User: The target is SpoVG, a putative septation protein from bacteria, and I have a 92-residue minibinder for it.

Target sequence: MEITDVRIYLRDNEKLKAFVTVTFDDDFVVRGMKVIDGNKGRFVAMPSRRRNDGTFQDIAHPINNDMREYIEEKVFKAYDEAVEKRKEELESETAAGPTAAEDAEEEEETEGIEETE

Starting binder: GPEELYSLNKEAFKKIIDKFKRENPGGEQTAEKFYEYIRKNYGNEIVREYAKQKGNTKLSKDYLFDEAMYKVSLQFEDNPEDAKEYFRLLLQ

Computed backbone of the complex, before any changes:
Amino acid sequence: MEITDVRIYLRDNEKLKAFVTVTFDDDFVVRGMKVIDGNKGRFVAMPSRRRNDGTFQDIAHPINNDMREYIEEKVFKAYDEAVEKRKEELESETAAGPTAAEDAEEEEETEGIEETE
Amino acid sequence: GPEELYSLNKEAFKKIIDKFKRENPGGEQTAEKFYEYIRKNYGNEIVREYAKQKGNTKLSKDYLFDEAMYKVSLQFEDNPEDAKEYFRLLLQ
Repeated sequence: MEITDVRIYLRDNEKLKAFVTVTFDDDFVVRGMKVIDGNKGRFVAMPSRRRNDGTFQDIAHPINNDMREYIEEKVFKAYDEAVEKRKEELESETAAGPTAAEDAEEEEETEGIEETE
Repeated sequence: GPEELYSLNKEAFKKIIDKFKRENPGGEQTAEKFYEYIRKNYGNEIVREYAKQKGNTKLSKDYLFDEAMYKVSLQFEDNPEDAKEYFRLLLQ
């Protein structure tokens, strides 16, 4: 199983750095992944739902470390590139006008999907 | 009863936070120190309980712990009063 596309939607937040959409084998899309700046460094959080007891459960996730590391590698590479691109755009804005439309492709992703009773 | 991590829920973690505060009354009560405290004292239990939710997986203990802690933090963010009260230790 191969990651064939990664879309990064940057957030201006201390902990939640980005929403992430990943495409596998050009065939299957997983939305709702996130880049999180955790206490022990950054990681990729999987899409999750809130259970009736208030806890959160992943609805899609890797089942071994090789897949987890592969996802992190691809997502963090794309994240770092998106951050660098945004930084270059901001630096050029001091000399040229901004291109604001690129920042709004996917803003609304809930932290999880509530479990119905 | 004793501090047990049955489903990694907010109520269990409130008790752990209270214990951390009692054991560190004059010290710096920071998110970094709390994270180290909970990993040291509850890490194996947290990983074990969280792994049950994942089913048959070969994920590392470090990943499971970090993800479990993130999931707990979401429960505190969901309630404005809990977020205000516990934000410093769990969210930053």

Where does the binder sit?

Reply: It lies across the target's strands, over a hydrophobic patch of I36, F43 and A45 and a stretch from G54 to F56. Charged target residues, including K40, R50, D58 and R68, border the site. The binder's third helix supplies much of the contact, along with its second helix and the loop between them. All structures and outcomes here come from computation, not laboratory measurement. Each candidate is compared with the baseline, the best design so far.

User: What do Y35→R and T57→S do in the binder?

Reply: Predicted binding is about the same, so the starting design remains the baseline. In helix 2, Y35 rests against the target's N39 and K40, while arginine reaches only K40. Serine at loop position 57 meets target I63 just as threonine does.

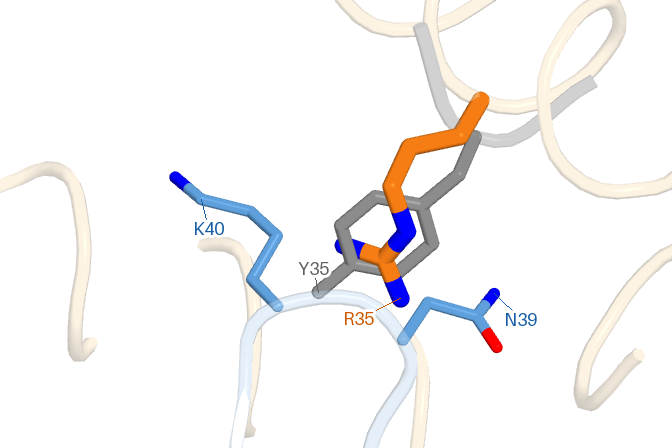
Y35→R near target N39 and K40, with the old side chain gray, the new one orange and target residues blue. These views use one predicted model apiece and draw its polar contacts as dashes; a bond that most other predictions lack is treated as absent in the text.

User: What about Y63→N?

Reply: It is predicted to weaken binding and is dropped. The tyrosine in helix 3 lies against target R68, and the smaller asparagine may not cover that surface. This candidate cannot be placed reliably on the target, so its new contacts are unknown.

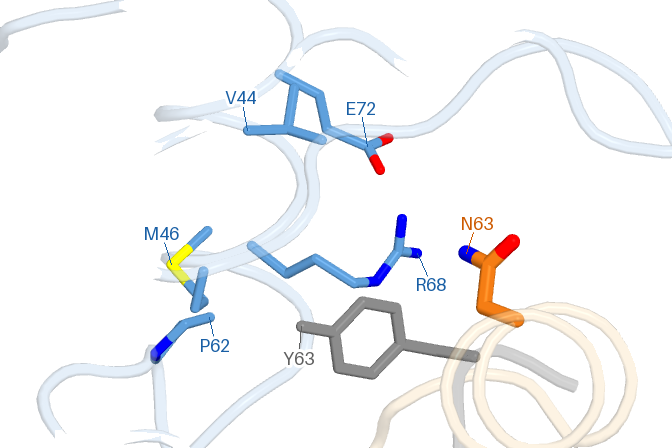
Y63→N with target V44, M46, P62, R68 and E72.

User: And E77→W?

Reply: Predicted affinity decreases, so the glutamate stays. From the end of helix 3 it forms a salt bridge with target K15. Tryptophan is bulky and uncharged, which may explain the loss, though its placement is uncertain.

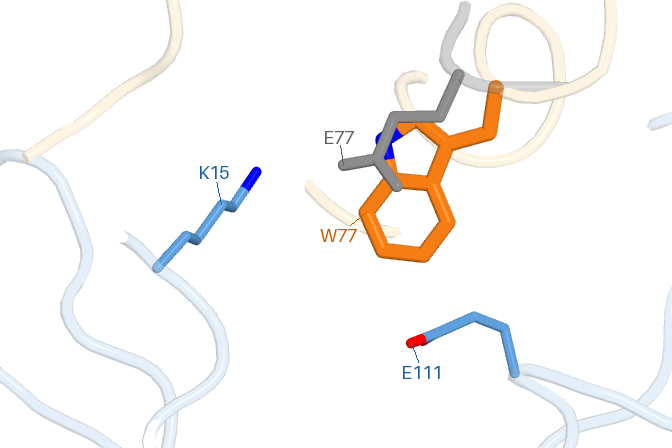
E77→W laid onto the earlier design's pose, near target K15 and E111.

User: How does K58→N fare?

Reply: It gives a predicted gain and becomes the baseline. The binder's loop lysine makes a backbone hydrogen bond with target I63 and touches N64. Asparagine keeps that bond and also pairs with the backbone of target N65, suggesting that the loop settles more snugly.

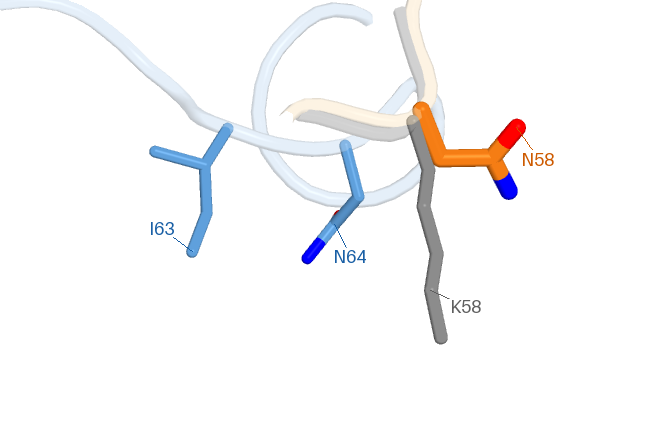
K58→N beside target I63 and N64.

User: What happens with L8→V?

Reply: Predicted affinity holds steady, and the mutation is not kept. Either side chain at this loop position only grazes target T55. The salt bridge from binder E77 to target K15, absent in the current baseline, reappears without evident benefit.

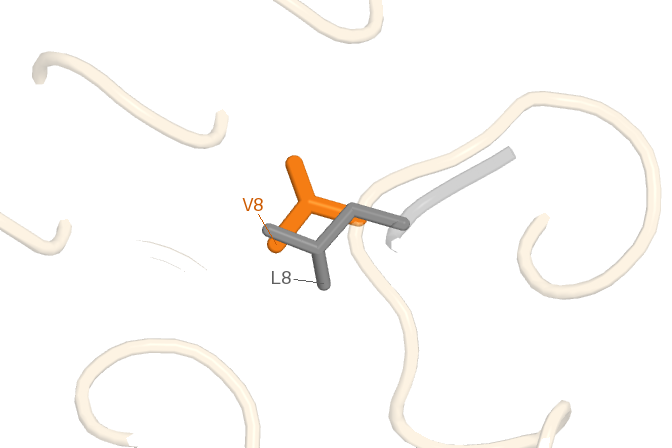
L8→V, with no target residue close enough to draw.

User: And L59→H with Y63→E?

Reply: The pair is a predicted loss, leaving the baseline unchanged. Binder L59, in the loop, nestles against target I63, N64 and R68, and binder Y63 also meets R68. More polar replacements may spoil that packing, but there is no dependable pose to show it, and their effects cannot be separated.

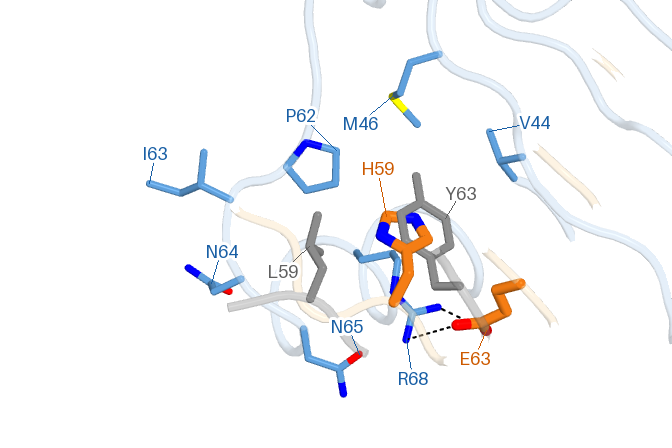
L59→H and Y63→E among target residues including I63, N64 and R68.

User: What about E36→D with L74→D?

Reply: They are predicted to weaken binding greatly and are discarded. Binder E36 in helix 2 pairs with target K40, and L74 in helix 3 leans on target F56. The new arrangement is unclear. Plausibly, a shorter acid reaches the lysine less easily, and a charge suits the aromatic ring poorly.

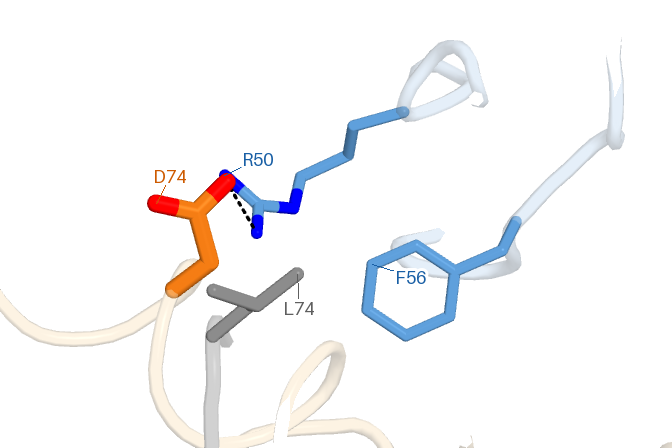
L74→D near target R50 and F56.

User: What does E67→K do?

Reply: Predicted affinity decreases sharply, so E67 stays. This helix 3 glutamate sits near the target's negative D58, where a lysine might seem helpful. Yet the candidate has no reliable pose, and the contacts do not explain the loss.

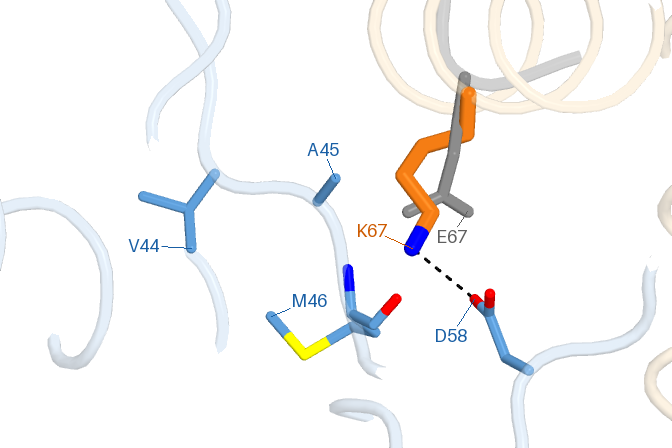
E67→K with target V44, A45, M46 and D58.

User: And D78→F?

Reply: That is a predicted loss and is not carried forward. The aspartate, in the loop after helix 3, makes a salt bridge with target R50. Where phenylalanine would sit is uncertain, but removing the charge pair is a likely cause.

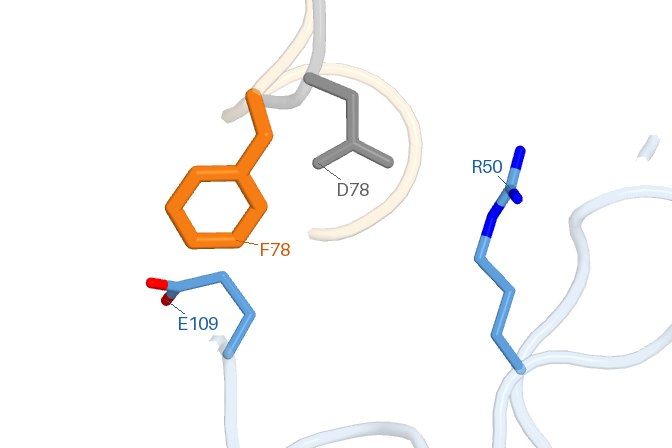
D78→F near target R50 and E109.

User: How about Y35→T with Q75→H?

Reply: A large predicted loss rules this candidate out. Binder Y35 touches target N39 and K40, while Q75 in helix 3 fits along target G54, T55 and F56. With no trustworthy pose for the candidate, either mutation could be responsible.

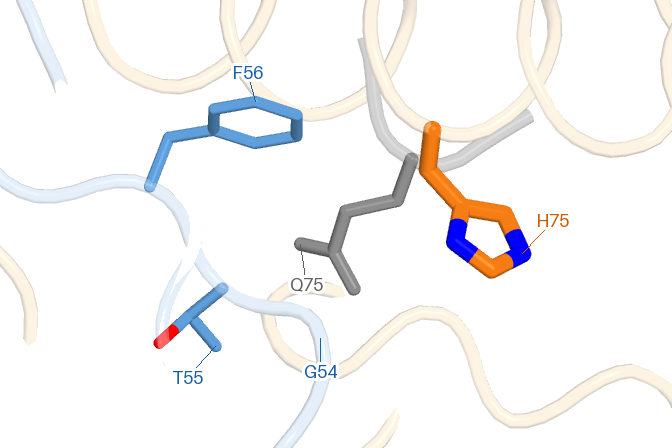
Q75→H beside target G54, T55 and F56.

User: What about N9→L with Q75→R?

Reply: These are also predicted to weaken binding greatly, and neither is kept. The binder's loop residue N9 only brushes target T55, so suspicion falls more on position 75. A long, positive arginine may fit poorly near target R50, though the new contacts are unresolved.

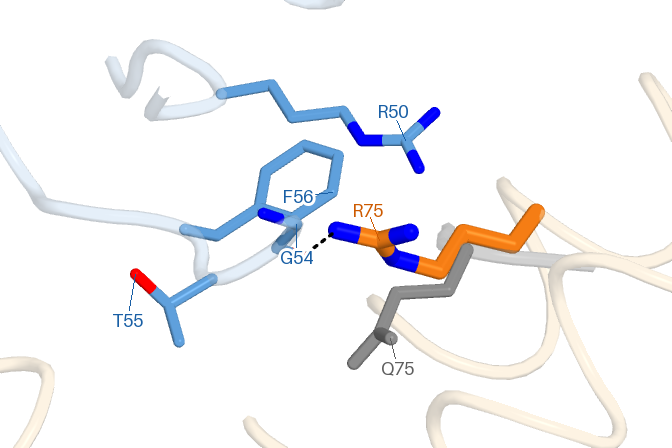
Q75→R with target R50, G54, T55 and F56.

User: And E36→L with Q75→G?

Reply: Predicted affinity decreases steeply, and the baseline stands. Leucine cannot form the salt bridge to target K40, and glycine has no side chain to lay along target G54 to F56. No clear pose emerges. Every candidate replacing Q75 fares much worse, which suggests that glutamine matters, although each carries a second mutation.

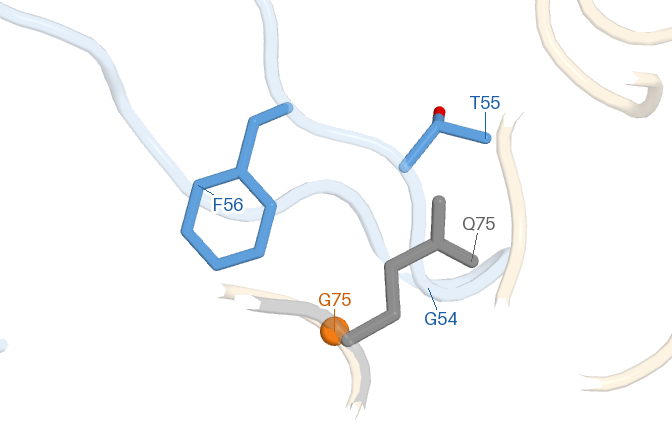
Q75→G beside target G54, T55 and F56.

User: How do A31→Q and Y70→L fare?

Reply: They bring a large predicted loss and are set aside. Binder A31 in helix 2 scarcely meets target N39, whereas Y70 in helix 3 covers the target's hydrophobic I36, F43 and A45. Leucine may be too small to span that patch as the ring does. The candidate's placement is uncertain, however, and the glutamine could contribute.

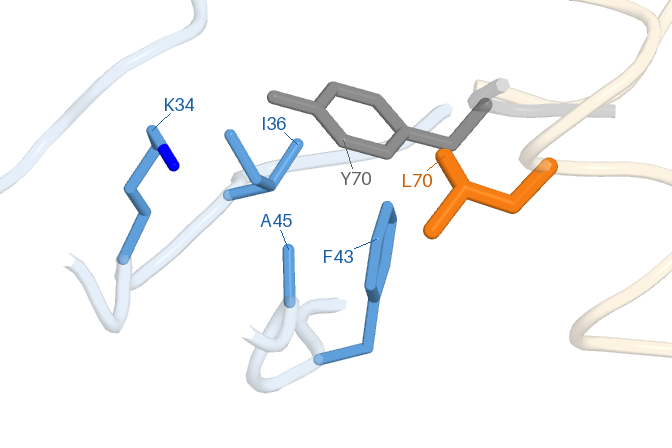
Y70→L with target K34, I36, F43 and A45.

User: What do Y63→R and L90→F do?

Reply: Together they are predicted to strengthen binding greatly, and they join N58 in the new baseline. Where Y63 lies against target R68, arginine contacts target F43 and forms a salt bridge with E72, which may offset the like charge of nearby R68. In helix 4, L90 hardly reaches target N39, whereas phenylalanine meets target K15 and I36.

The binder also shifts. Its N58 gains contacts with target N65 and R68, while its Y35 and E36 let go of target K40 and its K54 loses a salt bridge to target D58. Neither mutation can take the credit alone.

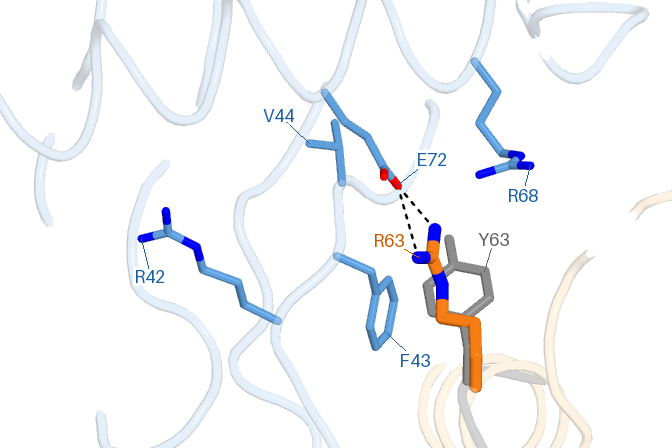
Y63→R with the old binder laid onto the new pose, among target R42, F43, V44, R68 and E72.

User: What about K54→R with D62→Y?

Reply: Predicted affinity decreases greatly, so both are dropped. Binder K54 in helix 2 now only skims target D58, and arginine there comes close to target R68, where the positive charges may repel. In helix 3, both aspartate and tyrosine at 62 rest against target K40, but tyrosine lacks a complementary charge. Either change could be costly.

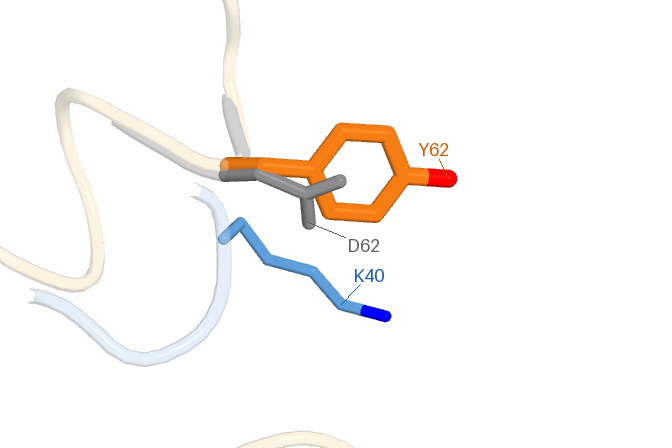
D62→Y beside target K40.

User: And D62→E with K71→R?

Reply: This is a large predicted loss, and the baseline is unchanged. Binder D62 touches target K40, while K71 in helix 3 lies on target F56 and forms a salt bridge with D58. Both mutations preserve charge, so length or shape may matter, but there is no reliable pose to show at which position.

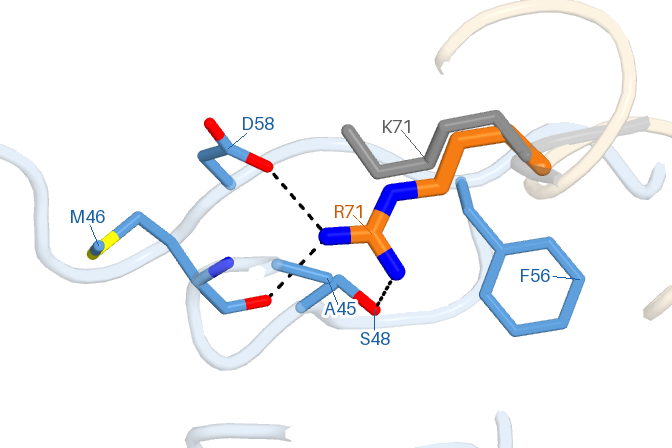
K71→R with target A45, M46, S48, F56 and D58.

User: What happens with L59→I and R88→L?

Reply: Predicted binding is essentially unchanged, and neither is kept. Isoleucine in the loop meets target R68 as leucine does, so a similar hydrophobic side chain seems tolerated. Position 88 in helix 4 makes no lasting contact with the target in either form.

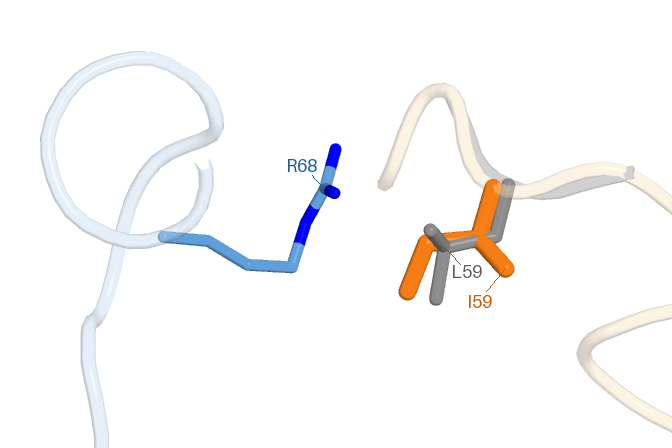
L59→I beside target R68.

User: How about the binder's K15→R with F87→K?

Reply: Predicted affinity increases, and both enter the baseline. Neither position 15 in helix 1 nor position 87 in helix 4 touches the target consistently, before or after. Elsewhere, binder Y70 loses a hydrogen bond to target K34. The contacts do not account for this gain.

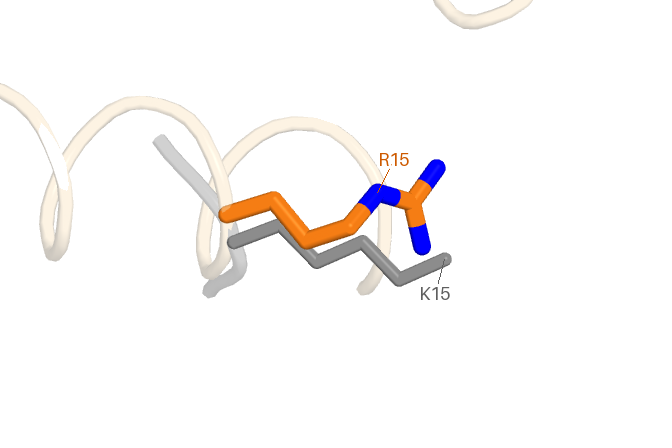
Binder K15→R, with no target residue close enough to draw.

User: And N58→S?

Reply: It is predicted to weaken binding, so asparagine stays. In the baseline, this loop residue sits against target N65, with a backbone hydrogen bond to it, and also hydrogen bonds to target R68 and E69. Serine makes only a hydrogen bond to N65, probably because it is too short to reach the others. Binder Y70 also loses contact with target F43.

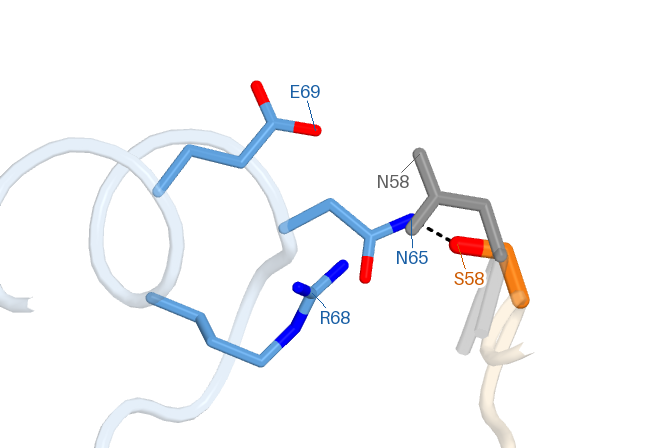
N58→S with target N65, R68 and E69.

User: Which design is best overall?

Reply: It carries K15→R, K58→N, Y63→R, F87→K and L90→F. Its predicted binding is far stronger than that of the starting design, and its interface is modelled with confidence.

Final binder: GPEELYSLNKEAFKRIIDKFKRENPGGEQTAEKFYEYIRKNYGNEIVREYAKQKGNTNLSKDRLFDEAMYKVSLQFEDNPEDAKEYKRLFLQ

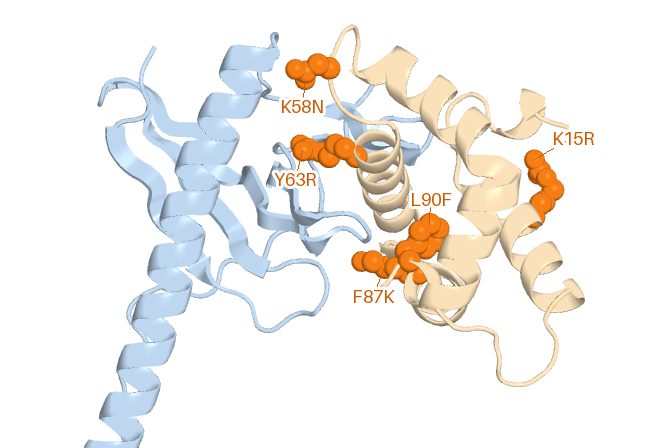
The final complex, with the target pale blue, the binder pale orange and side chains that differ from the start as orange spheres.

User: What does this target want from a binder?

Reply: The predictions favor a helix laid across the target's strands, with aromatic Y70 over target I36, F43 and A45, hydrophobic L74 on target F56, and Q75 along target G54 to F56. Around these, they favor matched charges: binder R63 with target E72, binder K71 with target D58, and binder D78 with target R50. Binder D62 and D66 meet the target's turn around N39 and K40. In the loop before helix 3, they favor asparagine at 58 for hydrogen bonds to target N65, R68 and E69, and leucine or isoleucine at 59 against R68.

They disfavor serine at 58, asparagine at 63, lysine at 67, and aromatic residues in place of the acids at 77 and 78. Shrinking Y70, putting an acid at 74, or replacing D62, K71 or Q75 also looks risky, though that evidence comes only from paired mutations.